# Designing a nanobody against 2-deoxy-D-gluconate 3-dehydrogenase

The target was 2-deoxy-D-gluconate 3-dehydrogenase, possibly a single domain of it: MVPRRRGKIINFCSLLTFQGGLTVPAYAAAKGALGQLTKALSNEWSSANVQVNGIVPGYIATDMNERLLADPVRLRQISERIPAGRWGAPRDFAGPAVFLASAASQYVCGELLVVDGGWMGR

The starting binder was a 114-residue nanobody: QVQLVETGGGLVQPGGSLRLSCTASGFDFEYNFMTWYRQAPGKQRELVAVIGLSDSAKNYTDSVRGRFTISRDNTKNMVYLQMNSLKPEDTAVYYCNVVTGKSWGQGTQVTVSS

Co-folded model of the target and the binder:
Amino acid sequence: MVPRRRGKIINFCSLLTFQGGLTVPAYAAAKGALGQLTKALSNEWSSANVQVNGIVPGYIATDMNERLLADPVRLRQISERIPAGRWGAPRDFAGPAVFLASAASQYVCGELLVVDGGWMGR
Amino acid sequence: QVQLVETGGGLVQPGGSLRLSCTASGFDFEYNFMTWYRQAPGKQRELVAVIGLSDSAKNYTDSVRGRFTISRDNTKNMVYLQMNSLKPEDTAVYYCNVVTGKSWGQGTQVTVSS
């Protein structure tokens, strides 16, 4: 039983929460499941004043994504298709995280907040 | 607005060396992958090199691998291309860009006389 307390849970999802991708089926399945889990936990815990939400990041310039340098064609294809005209940086998620962690988001429950520079809305 | 200024081109003999510089502004340089392209007359612009967020992750087109070195200085917002063992087929206008870039600077001419 979840105690009636104040709580914030923020799941870090992926574009693969909504899109299958290519060559990454296990990762896509795991991220899809995380999206559904976010909603399910929100349904179970919202009445106990626990907000469960997720952040869906787009393409972020990190060391993990440097593997794309081995495939310059794919790197260009991805980079050309980001409407914001840039890759995301870690600082782009500070505001969204603070919002979802704070009292400002008390009526935000089970939301998957897309922070992707417009990628998914294309 | 993204601005890219390429310098360091010139005329060299085969086997010579040049170092190109690129001053970049108008975007968050330290969180962007950077590229060098080149364009010979009558040809399409082609990728030469790409660099990740630091000097530790790089790739090159096969024709320049082992001869050219891309590097960056995030404190100065600069990208470099050290070109060694230059050949006549390296003659082109060289351009830097951010990987998301849709506009180009003036470029810098490199001419290797045979």

Numbering runs sequentially along each chain, without an antibody scheme. All structures and binding outcomes here were computed, not measured.

In the starting model, Asp28 and Glu30 of CDR1 formed salt bridges with target Arg91, with Tyr31 alongside. Binder Phe33, Leu47 and Val50 covered a largely nonpolar surface including target Leu69, Pro72, Leu75 and Trp87. In CDR2, Leu53 met target Ala61 and Thr62, while Val99 and Thr100 of CDR3 flanked target Ser79. Each variant was compared with its parent, the best design up to that point.

## 1. S54A

S54A was predicted to diminish binding. Ser54 in CDR2 had only grazed target Glu66, yet without its hydroxyl the nanobody could not be placed reliably. So faint a contact does not explain the loss.

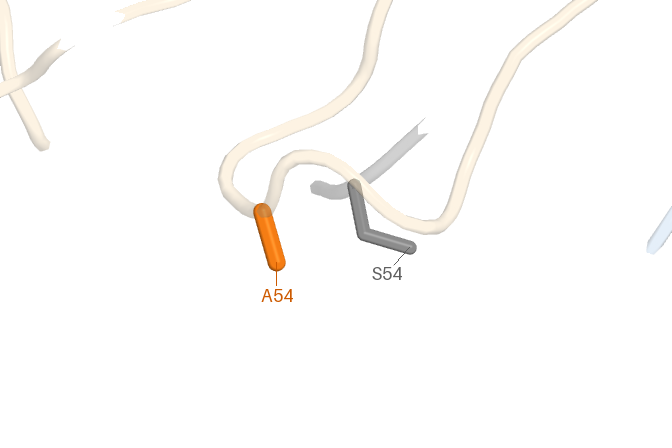
S54A with no target residue near enough to draw; close-ups show old side chains in gray, new ones in orange and target residues in blue. In every panel, a dashed line is a polar contact in that particular model; the discussion ignores those that don't recur across predictions.

## 2. F33E

F33E was predicted to destabilize the complex greatly. The CDR1 phenylalanine had rested against target Glu66, Leu69, Leu75 and Trp87, whereas glutamate yielded no dependable model. Burying a carboxylate among greasy side chains, near another acid, was probably costly.

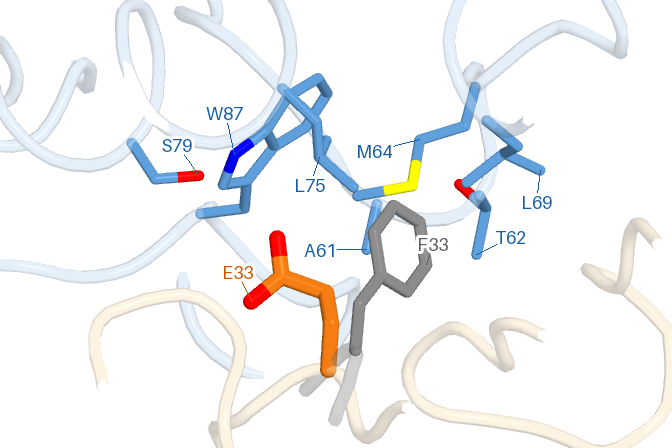
F33E with target Met64, Leu69, Leu75 and Trp87.

## 3. F33P

With F33P, predicted affinity was higher, and this variant became the parent. Proline kept target Leu75 and Trp87 and reached Met64 as the nanobody shifted. Binder Asp28 traded its Arg91 salt bridge for contact with target Arg86, and binder Tyr31 gained a backbone-to-backbone hydrogen bond with target Trp87. The compact, rigid ring may have let CDR1 seat better.

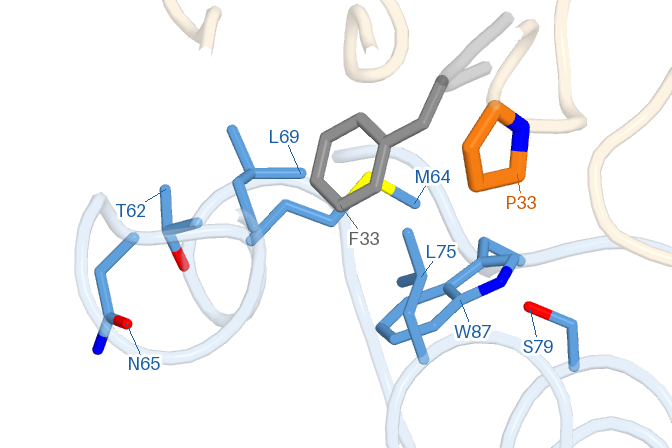
F33P with target Met64, Leu75 and Trp87.

## 4. P33G and A57G

Computed binding went down sharply with P33G and A57G together, and no credible placement emerged. Pro33 had touched target Met64, Leu75 and Trp87, while Ala57 in CDR2 had skimmed Met64 and Leu69. Glycines remove nonpolar surface and loosen loops, but the pair left each mutation's share unknown.

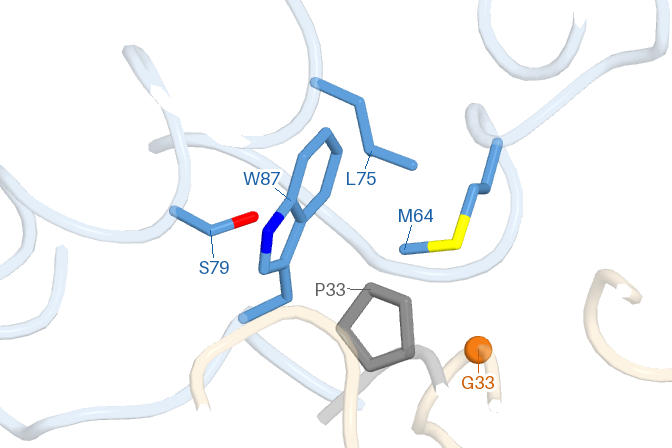
P33G with target Met64, Leu75, Ser79 and Trp87.

## 5. P33A

P33A lowered predicted affinity. Alanine touched target Leu69 in place of Met64, Leu75 and Trp87. The nanobody slid toward its starting contacts, regaining the salt bridge from Asp28 to target Arg91 but losing the backbone bond to target Trp87. Smallness alone apparently could not replace proline's ring.

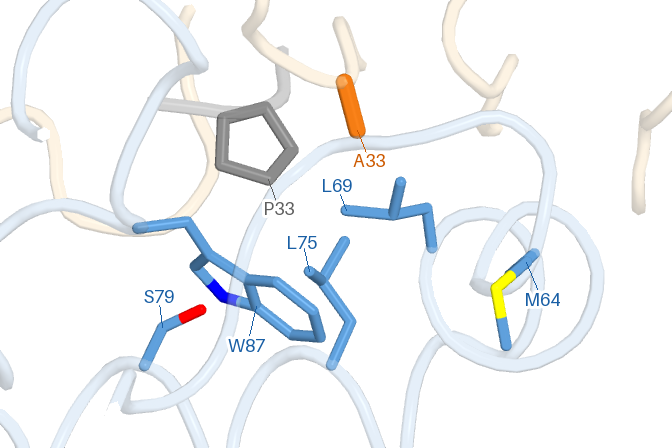
P33A with target Met64, Leu69, Leu75 and Trp87.

## 6. G101N

G101N, in CDR3, was predicted to destabilize the complex. Neither residue made lasting target contact, but the nanobody moved, and CDR1 lost target Arg86 and the backbone bond to Trp87. The effect was presumably indirect, perhaps through a loop shape that favors glycine.

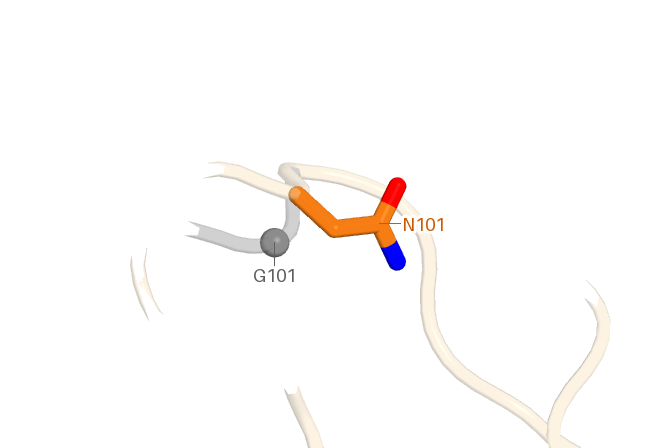
G101N with the old binder laid onto the new pose and no target residue near enough to draw.

## 7. L53F

L53F was predicted to boost binding and was carried forward. Phenylalanine retained leucine's contacts with target Ala61 and Met64 and extended to Trp87. Binder Tyr31 also gained Ala61 and Trp87, although Pro33 lost Met64. The broader aromatic ring likely filled this nonpolar patch more completely.

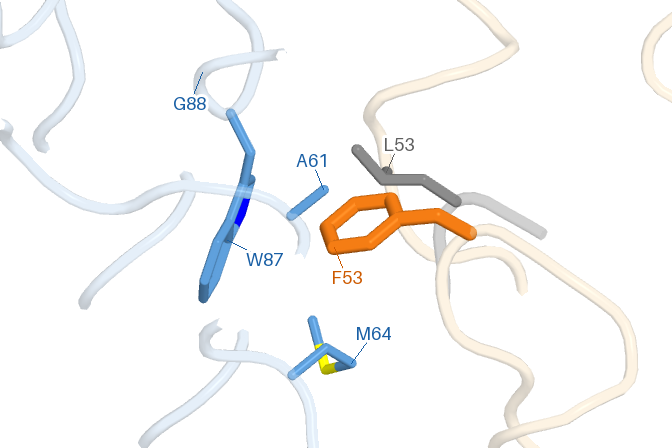
L53F with target Ala61, Met64 and Trp87.

## 8. Y31K

Predicted affinity was far lower with Y31K. Tyrosine had lain against target Ala61, Arg86, Trp87, Ala89 and Arg91, while the lysine variant found no trustworthy position. Replacing a flat ring with a positive charge near these arginines plausibly cost packing and added repulsion.

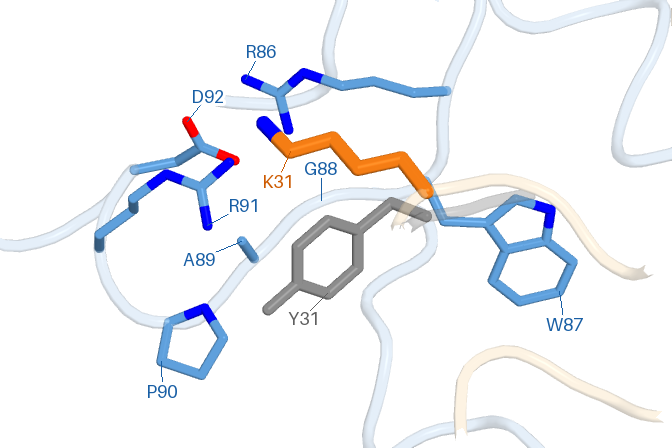
Y31K laid onto the earlier design's pose, with target Arg86, Trp87, Ala89 and Arg91.

## 9. T100D

Computed binding went down with T100D. In this parent, Thr100 touched target Ser79 and Glu80, and the backbones of both Thr100 and Gly101 hydrogen-bonded to target Arg76. Aspartate kept only Glu80, and both bonds disappeared. Neighboring negative charges may have pushed CDR3 out of position.

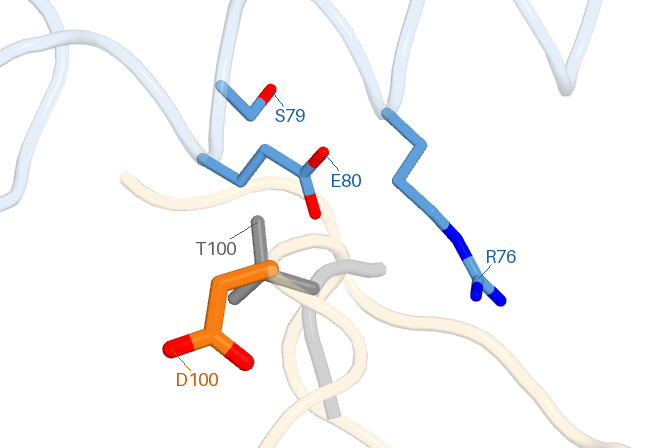
T100D with target Arg76, Ser79 and Glu80.

## 10. V99W

V99W was predicted to diminish binding severely, leaving no reliable arrangement of the chains. Valine had nestled against target Leu75 and Arg76, with its backbone bonded to the arginine. Tryptophan was probably too bulky for this close approach to the helix.

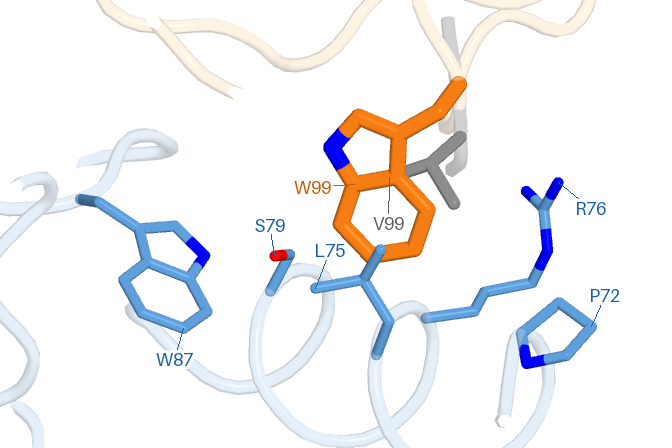
V99W with target Leu75, Arg76 and Ser79.

## 11. V50D

For V50D, predicted affinity was lower. The CDR2 valine had contacted target Leu69, whereas aspartate met Leu75 and formed a salt bridge with Arg76. The nanobody shifted, breaking the salt bridge that binder Asp28 had been making with target Arg86. The new ion pair apparently did not repay the lost contacts.

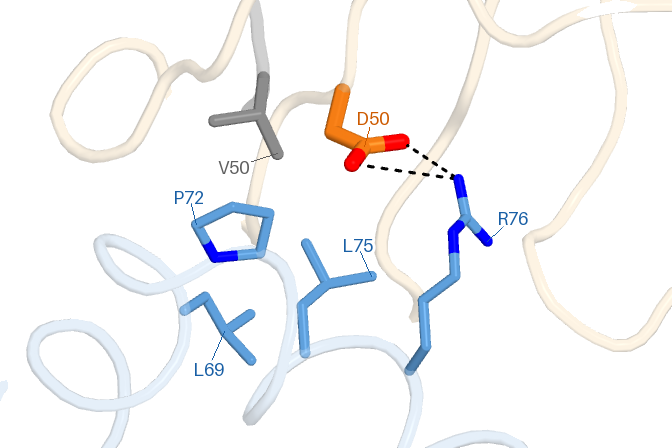
V50D with target Leu69, Pro72, Leu75 and Arg76.

## 12. A57P and G101L

Together, A57P and G101L were predicted to destabilize the complex greatly. Pro57 engaged target Met64, Asn65, Glu66 and Leu69 more fully than alanine had. However, the backbone bonds from binder positions 100 and 101 to target Arg76 vanished. Disruption of CDR3 was a plausible cause, though neither mutation was isolated.

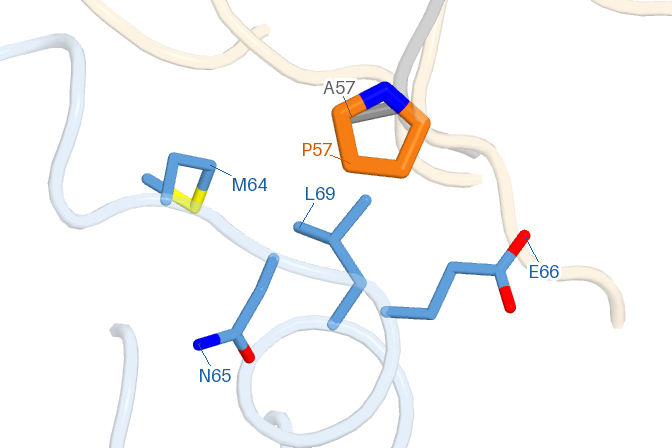
A57P with target Met64, Asn65, Glu66 and Leu69.

## 13. F53P and K102I

Computed binding fell steeply with F53P and K102I, and the complex could not be modelled convincingly. Phe53 had covered target Ala61, Met64 and Trp87, while Lys102 had merely brushed Arg76. Losing the aromatic ring seemed the likelier cause, but the pair could not establish that.

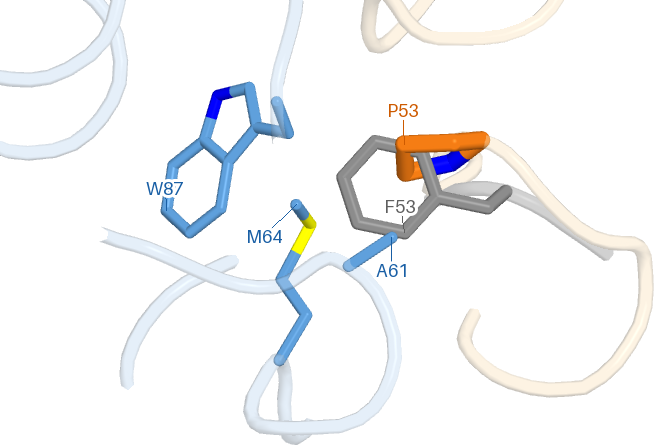
F53P with target Ala61, Met64 and Trp87.

## 14. P33G

P33G alone made predicted affinity far lower. Proline had contacted target Leu75, whereas glycine only skimmed Met64, and binder Tyr31 lost its packing against target Trp87. As with alanine, the result suggested that proline both filled space and braced CDR1.

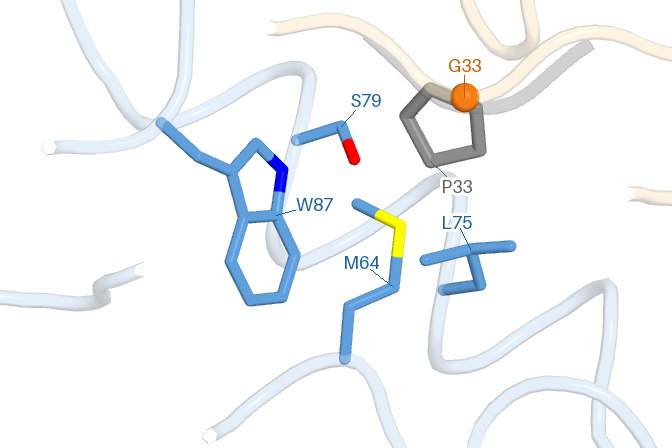
P33G with target Met64, Leu75 and Trp87.

## 15. D28E

D28E left computed binding essentially unchanged, so the parent was retained. The longer glutamate still touched target Arg86 but lacked aspartate's salt bridge. That particular ion pair seemed to contribute little, at least while an acid remained nearby.

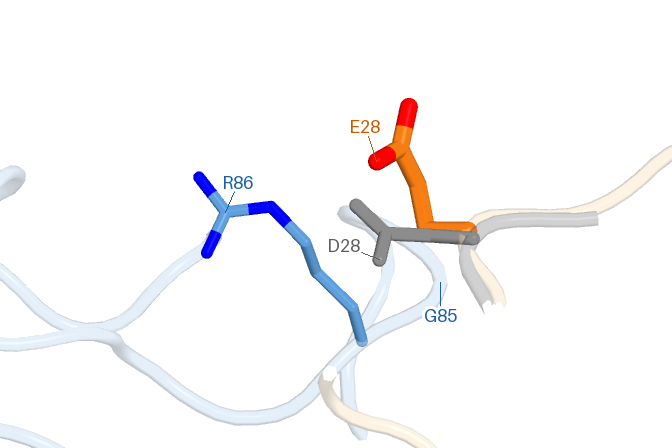
D28E with target Gly85 and Arg86.

## 16. Y31W and A57L

Y31W with A57L was predicted to boost binding, and both mutations entered the parent. Tryptophan preserved contact with target Ala61, Arg86, Ala89 and Arg91 and the backbone bond to Trp87, though not the packing against it. Leucine settled against target Met64, Asn65 and Leu69, where alanine had scarcely reached. Added nonpolar surface may have helped at either position, but neither could be credited separately.

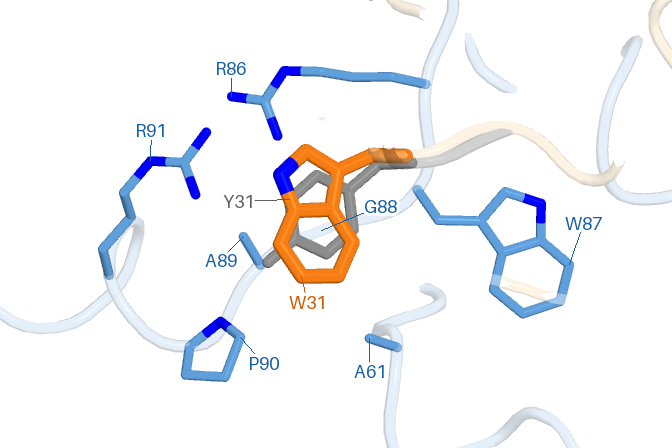
Y31W with target Ala61, Arg86, Trp87, Ala89 and Arg91.

## 17. F53Y and G101Y

The combination of F53Y and G101Y was predicted to diminish binding drastically and gave no dependable model. The first added a hydroxyl to the ring facing target Ala61, Met64 and Trp87. The second added bulk where the binder's backbone bonded to target Arg76. Either could have been responsible.

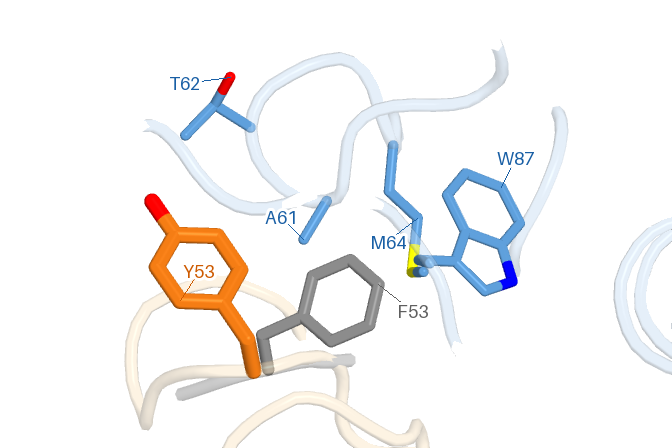
F53Y with target Ala61, Thr62, Met64 and Trp87.

## 18. G101D

With G101D, computed binding went down sharply. Despite its complementary charge, aspartate only grazed target Arg76, and the backbone bonds from binder positions 100 and 101 were lost. Every variant replacing Gly101 had fared poorly, suggesting that CDR3 needed glycine's small size or backbone freedom.

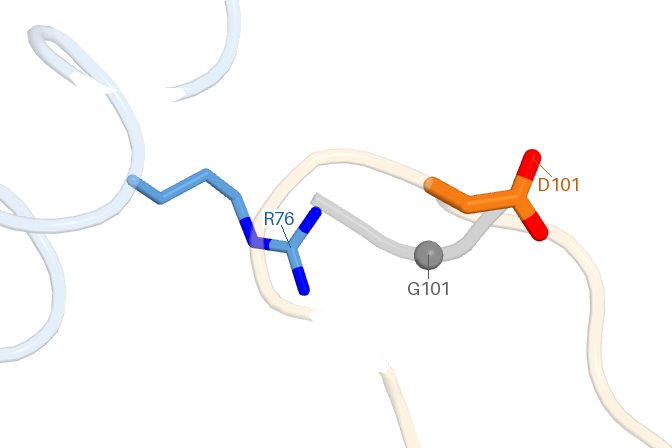
G101D with target Arg76.

## 19. L57I and T100S

Predicted affinity was lower with L57I and T100S, so the parent stayed. Isoleucine kept leucine's contacts with target Met64, Asn65 and Leu69. Serine kept target Ser79 and Glu80 but lost the backbone bond to Arg76. Threonine's branching may have helped position CDR3, although the two effects were not separated.

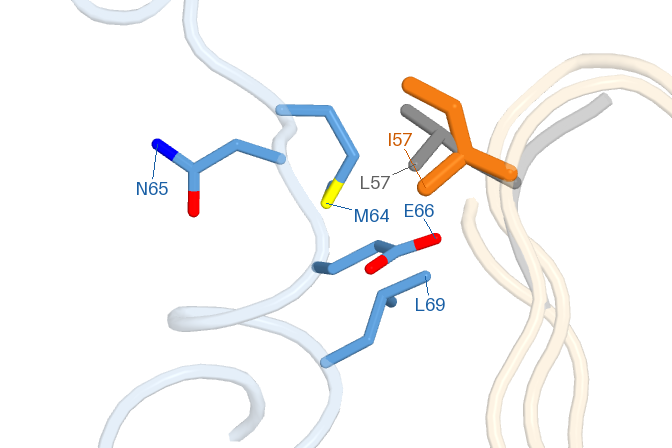
L57I with target Met64, Asn65, Glu66 and Leu69.

## What this target wants

The best design came from variant 16 and carried Y31W, F33P, L53F and A57L: QVQLVETGGGLVQPGGSLRLSCTASGFDFEWNPMTWYRQAPGKQRELVAVIGFSDSLKNYTDSVRGRFTISRDNTKNMVYLQMNSLKPEDTAVYYCNVVTGKSWGQGTQVTVSS

Its predicted binding was far stronger than that of the starting design, with moderate confidence in the modelled interface.

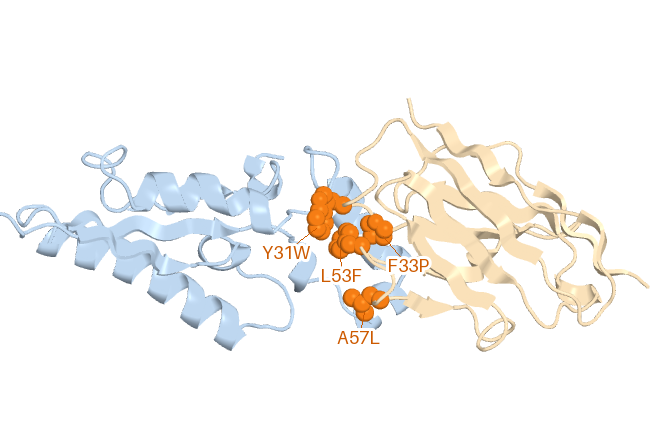
The final complex, with the target in pale blue, the binder in pale orange and side chains that differ from the start as orange spheres.

In CDR1, the predictions favored an aromatic residue at position 31, between target Arg86 and Arg91 with its backbone bonded to Trp87, and proline at 33 against target Leu75. Either acid served at 28. In CDR2, they favored nonpolar coverage: Val50 on target Leu69, Phe53 on Ala61, Met64 and Trp87, and Leu57 near Met64 and Leu69, though this leucine was introduced only alongside Trp31. Ser54 was also better kept. In CDR3, they favored compact Val99, Thr100 and Gly101, whose backbones held target Arg76.

The predictions argued against acids at binder positions 33, 50, 100 and 101, lysine at 31, bulk at 99, and replacing Pro33 or Gly101. Close nonpolar fit and preserved backbone hydrogen bonds appeared to matter more than added charges, even beside the target's arginines.